# Nanobody edits against an Argonema PIN-like protein

The target was the DUF5615 family PIN-like protein from Argonema.

Target sequence: MKLLLDECIDRKLAKEFVGYEVKTVSQMGWAGTKNGQLLALAAAEFDIFITVDRNLSFQQNLPEFDIAVIVLQASSNRLADLTPLIPKVLGALPTAINGQAIVIGK

Starting nanobody, numbered sequentially along the chain: EVQLVESGGGLVQPGGSLRLSCTASGMTGSINAMGWYRQAPGNQRELAATIYSSGRTFYADSVKGRFTISRDKNTVYLQMNSLKPEDTAVYYCHLLYQIGRPWVEFYWGQGTQVTVSS

Backbone model:
């Protein structure tokens, strides 16, 4: 299972996904790519896209893409506020479905 | 506010059976899936079984053939047969529910203890 972290997410969060292959949008050279183009690129190589951007589904026809999205919903996008969500994210990964966005909050 | 209430846990001898139930309430959307995670002491929480709104089911290899998941509206059941000491864990109900297309939310409950020992 291959995970892609959105460019807005602190790269240090990747350490929390022990046992997964994790890349960032920046590591793939996709920084600044518009949402529809980004999902198309991501769906070709990744299983899960992890973001903090709740507007992704409204701007992109997510059900048309062969990738699942996890949206982290914390009080801020700081590493300290995102890290506590990771146990639930890890639990949710097996239930992720392409074309859907799972919102993970505290 | 979404709430998940588990029941049916307890102490049972090896080879015995238990039936867990979980009722979801406080939802404003529709159920995509319900199921059960479990967590043994010192381990990470792992998916044991899920039933989707389509009726499709998933079972972890460790429970296949011994556990049966079913759902009636907002209540999911886990029939656990031929229980083994390694099934000892806290069992957490989980819920995926649709709050808007394509958005779902993931929840798990407070858990119910299952102990399998002589």
């Amino acid at each position: 299972m291959k995970l892609l972290l959105d460019e807005c997410i602190d790269r240090k969060l990747a350490k929390e996904f022990v046992g997964y292959e994790v890349k960032t949008v920046s590591q793939m050279g996709w920084a600044g790519t518009k949402n529809g183009q980004l999902l198309a690129l991501a769906a070709a190589e990744f299983d899960i896209f992890i973001t903090v951007d709740r507007n992704l589904s409204f701007q992109q026809n997510l059900p048309e893409f062969d990738i699942a999205v996890i949206v982290l919903q914390a009080s801020s996008n700081r590493l300290a506020d995102l890290t506590p969500l990771i146990p639930k994210v890890l639990g949710a990964l097996p239930t992720a479905i392409n074309g859907q966005a799972i919102v993970i909050g505290k | 506010e979404v709430q998940l209430v588990e029941s049916g846990g307890g102490l049972v001898q090896p080879g015995g059976s238990l039936r867990l139930s979980c009722t979801a309430s406080g939802m404003t959307g529709s159920i995509n899936a319900m199921g059960w995670y479990r967590q043994a002491p010192g381990n990470q929480r792992e998916l044991a079984a899920t039933i989707y709104s389509s009726g499709r089911t998933f079972y972890a290899d460790s429970v296949k053939g011994r556990f049966t998941i079913s759902r009636d509206k907002n209540t999911v059941y886990l029939q656990m047969n031929s229980l083994k000491p390694e099934d000892t864990a806290v069992y957490y109900c989980h819920l995926l529910y649709q709050i808007g297309r394509p958005w779902v939310e993931f929840y798990w409950g407070q858990g119910t203890q299952v102990t399998v020992s002589s």

All structures and binding effects described here were computed, and none was measured.

Round 1. The edit p.Asn32Leu replaced a CDR1 asparagine that only grazed target Gln100. Predicted affinity was far lower, and the starting design remained the template. The variant could not be placed reliably on the target, perhaps because leucine offered no polar group to the neighbouring glutamine.

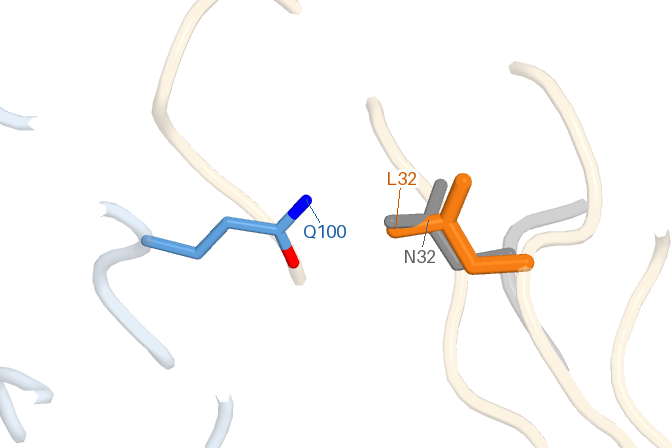
The edit p.Asn32Leu near target Gln100, with the old side chain gray, the new one orange and the target blue. In every panel, a dashed line is a polar contact in that particular model; the discussion ignores those that don't recur across predictions.

Round 2. In CDR2, p.Tyr52Arg changed a tyrosine resting against target Ile97. The modelled interaction got stronger, and this became the template. Arg52 kept the Ile97 contact, plausibly through the long hydrocarbon part of its side chain. Elsewhere, binder Phe106 gained a backbone hydrogen bond with target Val103, which may have contributed.

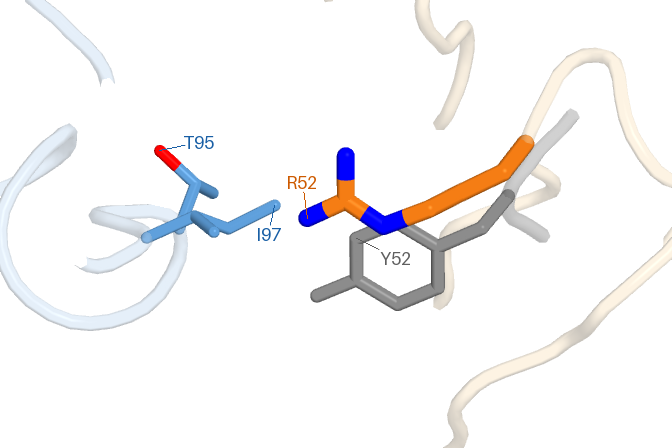
The edit p.Tyr52Arg beside target Thr95 and Ile97.

Round 3. The CDR3 edit p.Trp103Ile removed a tryptophan that touched target Arg54, Leu56, Val71, Ala101 and Val103 and hydrogen-bonded to Gln59. Predicted binding was essentially unchanged, so the template kept tryptophan. Ile103 lay against target Ser57 and Phe58, while binder Pro102 lost contact with target Gln59. The new packing may have offset what was lost with the ring.

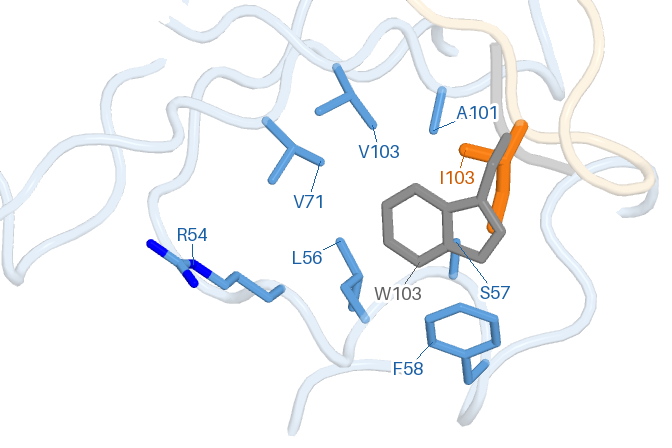
The edit p.Trp103Ile among target Arg54, Leu56, Ser57, Phe58, Val71, Ala101 and Val103.

Round 4. This round combined p.Arg52Ile in CDR2 with p.Leu96Thr and p.Phe106Leu in CDR3. Arg52 had touched target Ile97, Leu96 had brushed target Ile102, and Phe106 had covered target Lys88, Gly91, Ala92 and Ile104. Computed binding went down sharply, and the edits were dropped. No dependable binding geometry emerged. Losing the phenyl ring was one plausible cause, but the effects could not be separated.

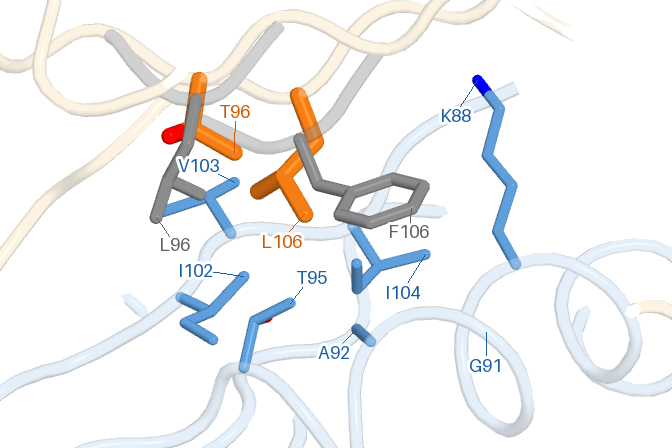
The edits p.Phe106Leu and p.Leu96Thr, overlaid on the template's pose, with target Lys88, Gly91, Ala92, Ile102 and Ile104.

Round 5. With p.Val104Ile, an extra carbon was added to a CDR3 valine that touched target Gln100 and Ile102 and paired its backbone with target Ala101 and Val103. The result was a large predicted loss, and valine stayed. The new contacts were uncertain. Backbone pairing holds a side chain close to the opposing strand, so there may have been no room for anything larger.

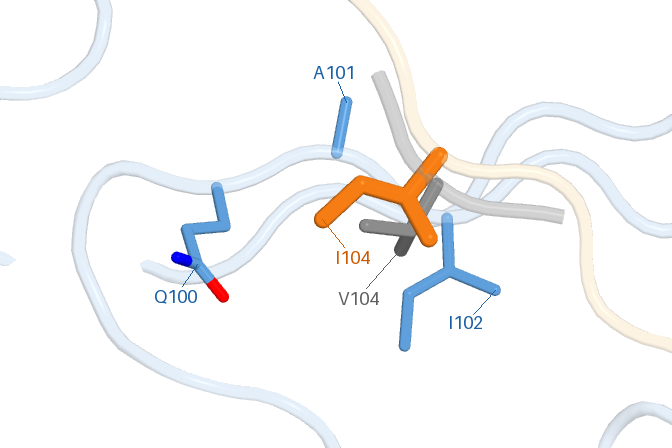
The edit p.Val104Ile alongside target Gln100, Ala101 and Ile102.

Round 6. The edit p.Arg52Gln put a neutral amide where arginine met target Ile97. Predicted binding was greatly reduced, so Arg52 was retained. The complex was too uncertain to interpret. Glutamine may have lacked the reach or packing surface that both tyrosine and arginine offered the isoleucine.

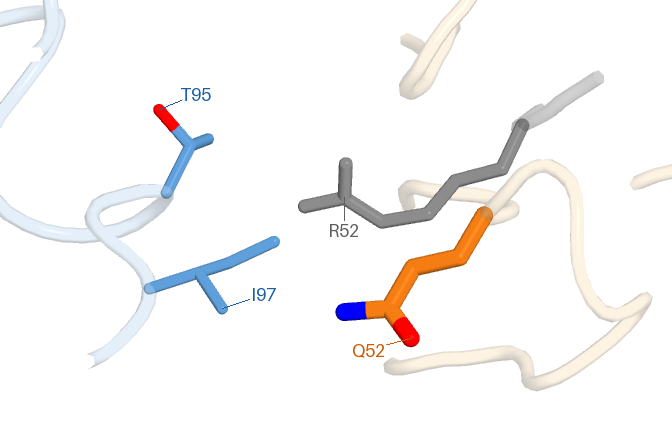
The edit p.Arg52Gln beside target Thr95 and Ile97.

Round 7. The edits p.Trp103Lys, p.Val104Met and p.Phe106Asp were made together in CDR3. The old residues had lined the target strand from Gln100 to Ile104, with Phe106 also reaching the helix around target Gly91. The modelled interaction got much weaker, leaving the template as it was. No reliable pose was found. Charges against largely nonpolar surface could have been costly, as could the longer side chain at binder position 104.

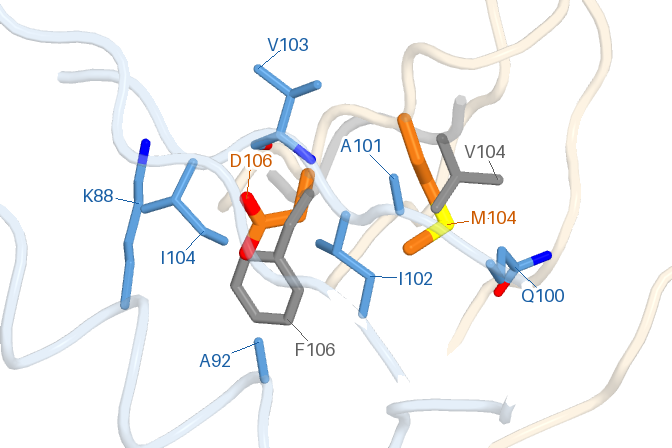
The edits p.Val104Met and p.Phe106Asp, overlaid on the template's pose, with target Lys88, Ala92 and Gln100 through Ile104.

Round 8. Alone, p.Phe106His swapped the ring lying against target Lys88, Gly91, Ala92 and Ile104. Predicted affinity fell steeply, and phenylalanine was kept. The histidine's contacts could not be established. Its smaller, more polar ring probably matched this hydrophobic patch between helix and strand poorly.

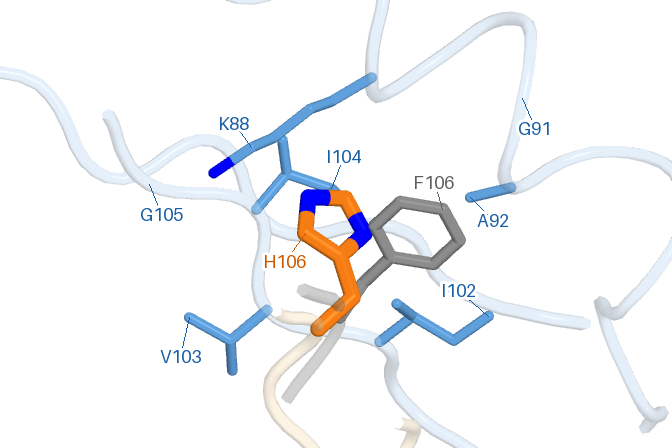
The edit p.Phe106His, overlaid on the template's pose, with target Lys88, Gly91, Ala92 and Ile102 through Gly105.

Round 9. The edit p.Asn32Asp placed a carboxylate on the CDR1 residue that skimmed target Gln100. Computed binding went up, and Asp32 entered the template. It formed a hydrogen bond with that glutamine, probably because a carboxylate accepts one more strongly than asparagine does, whereas the leucine side chain tried earlier could accept none.

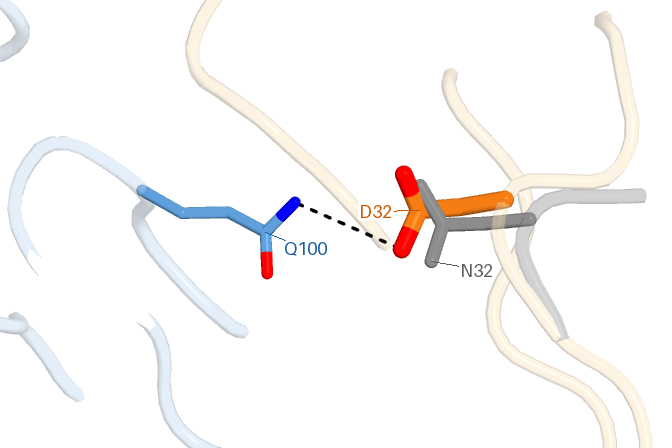
The edit p.Asn32Asp near target Gln100.

Round 10. In CDR3, p.Val104Glu was paired with p.Glu105Leu. Val104 had sat against target Gln100 and Ile102, while Glu105 had scarcely reached target Val103. A large predicted loss followed, and neither edit was kept. The variant had no trustworthy placement. A longer, charged side chain beside target Ile102 was a likely problem, although the leucine was never tested alone.

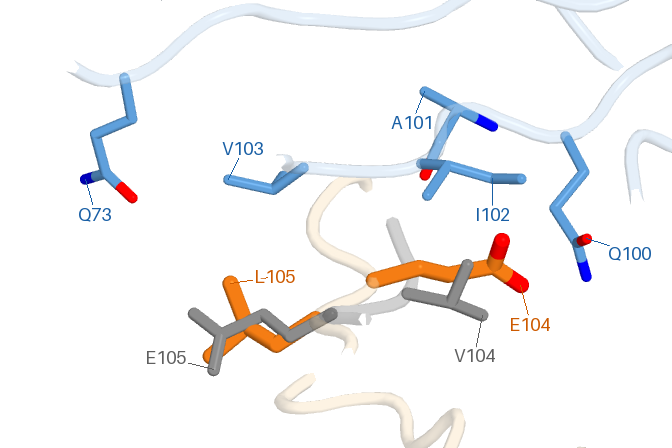
The edits p.Val104Glu and p.Glu105Leu, overlaid on the template's pose, with target Gln73 and Gln100 through Val103.

Round 11. The edit p.Pro102Asn replaced a CDR3 proline that touched target Gln59, Leu62 and Pro63 and shared a backbone hydrogen bond with target Ala101. Predicted binding improved, giving a new template. Asn102 retained the Pro63 contact and the backbone bond, and binder Ile99 and Glu105 now settled against target Val103. Releasing proline's constraint may have let the loop fit the strand more closely.

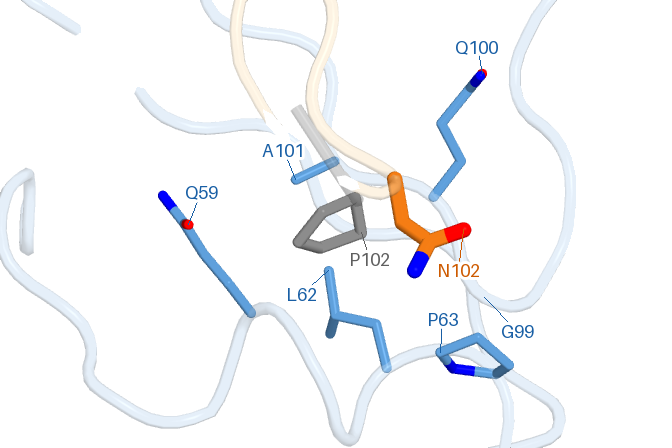
The edit p.Pro102Asn with target Gln59, Leu62, Pro63 and Ala101.

Round 12. This round joined p.Arg56Ser in CDR2 with p.Trp103Ile and p.Glu105Tyr in CDR3. Arg56 had made no lasting contact, Trp103 had touched target Gln59, Leu62, Val71, Ala101 and Val103, and Glu105 had touched target Val103. Predicted affinity was higher, and all three edits were carried forward. Ser56 stayed clear, Ile103 met target Ser57, Phe58 and Ala101, and Tyr105 lay on target Val103 while hydrogen-bonding to the backbone of target Gly105. Ile103 had been neutral in an earlier template, but that did not establish which edit helped here.

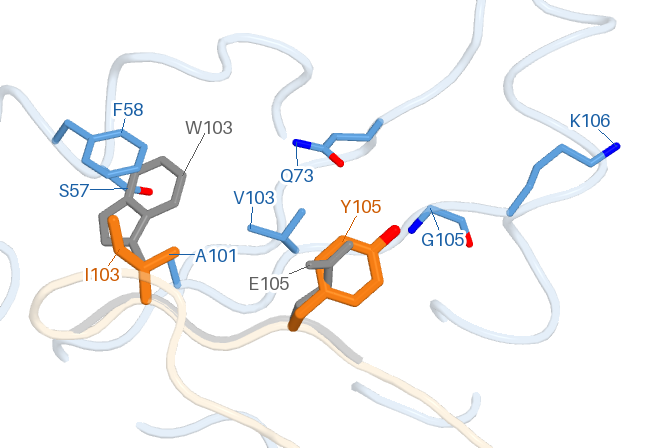
The edits p.Trp103Ile and p.Glu105Tyr with target Ser57, Phe58, Ala101, Val103 and Gly105.

Round 13. The edit p.Gln98Thr altered a CDR3 residue with no persistent target partner. The modelled interaction got weaker, so Gln98 stayed. Threonine found no partner either, and neighbouring binder Ile99 lost its contact with target Val103. The branched side chain may have shifted the loop.

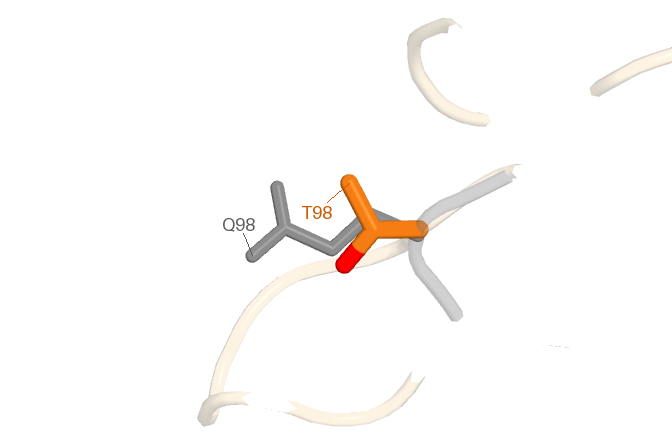
The edit p.Gln98Thr, with no target residue near enough to draw.

Round 14. In CDR2, p.Thr57Ile replaced a threonine that did not consistently touch the target. Computed binding stayed about level, and the edit was not adopted. Isoleucine also remained out of contact, which probably explained the lack of effect.

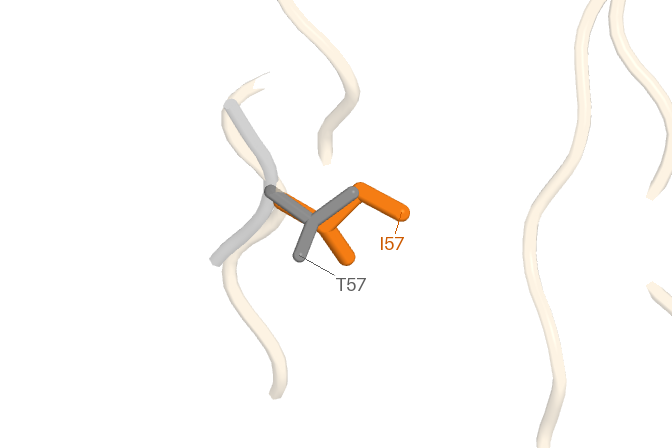
The edit p.Thr57Ile, with no target residue within drawing range.

Round 15. The CDR3 edits p.Ile99Tyr, p.Tyr105Asn and p.Phe106Tyr came together. Ile99 and Tyr105 had both touched target Val103, Tyr105 had bonded to target Gly105, and Phe106 had contacted target Lys88, Gly91, Ala92 and Ile102. Predicted binding was severely reduced, and the template stood. No new contacts could be assigned with confidence. A hydroxyl in the phenylalanine's nonpolar site or disturbed packing around target Val103 could each have been responsible.

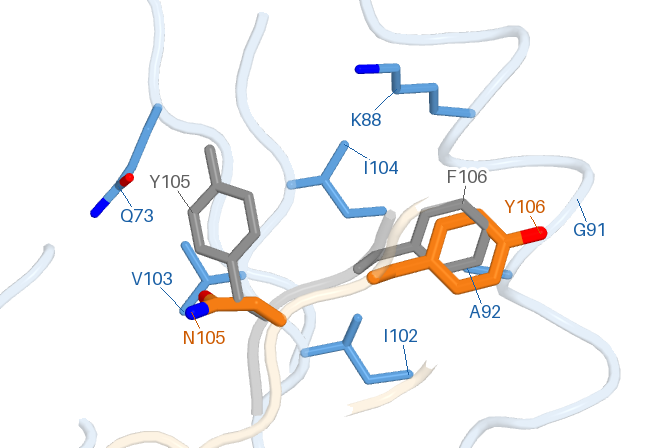
The edits p.Phe106Tyr and p.Tyr105Asn with target Gln73, Lys88, Gly91, Ala92 and Ile102 through Ile104.

Round 16. The edits p.Ser30Gly in CDR1 and p.Tyr97Glu in CDR3 changed residues without stable target contacts. The pair produced a predicted gain and was kept. Neither new residue engaged the target, although binder Phe106 regained contact with target Ile104. An indirect effect on loop shape was possible, but the contacts did not settle the cause.

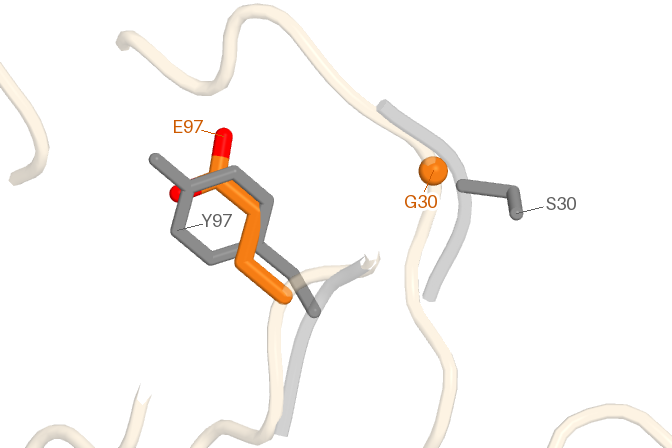
The edits p.Ser30Gly and p.Tyr97Glu, with no target residue close enough to show.

The round 16 design was the best overall, with a confidently modelled interface and far higher predicted affinity than the start. It carried p.Ser30Gly, p.Asn32Asp, p.Tyr52Arg, p.Arg56Ser, p.Tyr97Glu, p.Pro102Asn, p.Trp103Ile and p.Glu105Tyr.

Final sequence: EVQLVESGGGLVQPGGSLRLSCTASGMTGGIDAMGWYRQAPGNQRELAATIRSSGSTFYADSVKGRFTISRDKNTVYLQMNSLKPEDTAVYYCHLLEQIGRNIVYFYWGQGTQVTVSS

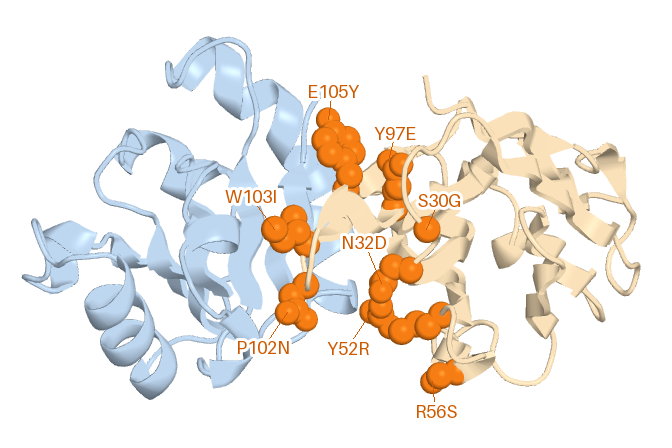
The whole final complex, with the target pale blue, the binder pale orange and side chains that differ from the start as orange spheres.

The predictions favored a CDR3 that paired with the target's strand, through backbone hydrogen bonds from binder positions 102, 104 and 106 to target Ala101 and Val103. Within that loop they preferred compact valine at 104, nonpolar phenylalanine at 106 and asparagine over proline at 102. Binder position 103 accepted either tryptophan or isoleucine, while Ile99 and Tyr105 covered target Val103.

Outside CDR3, the predictions favored aspartate at binder position 32, although its bond to target Gln100 was not evident in the final interface. They also favored the long side chain of Arg52, which lay on target Ile97 and finally bonded to the backbone of target Thr95. Framework residues Tyr37, Leu47 and Trp108 contacted the target's helical stretch from Pro87 to Thr95 but were never varied.

The single edits to avoid, given their large predicted losses, were leucine at binder position 32, glutamine at 52, isoleucine at 104 and histidine at 106, with threonine at 98 carrying a smaller penalty. Every variant that altered binder Val104 or Phe106, even conservatively, had much weaker computed binding.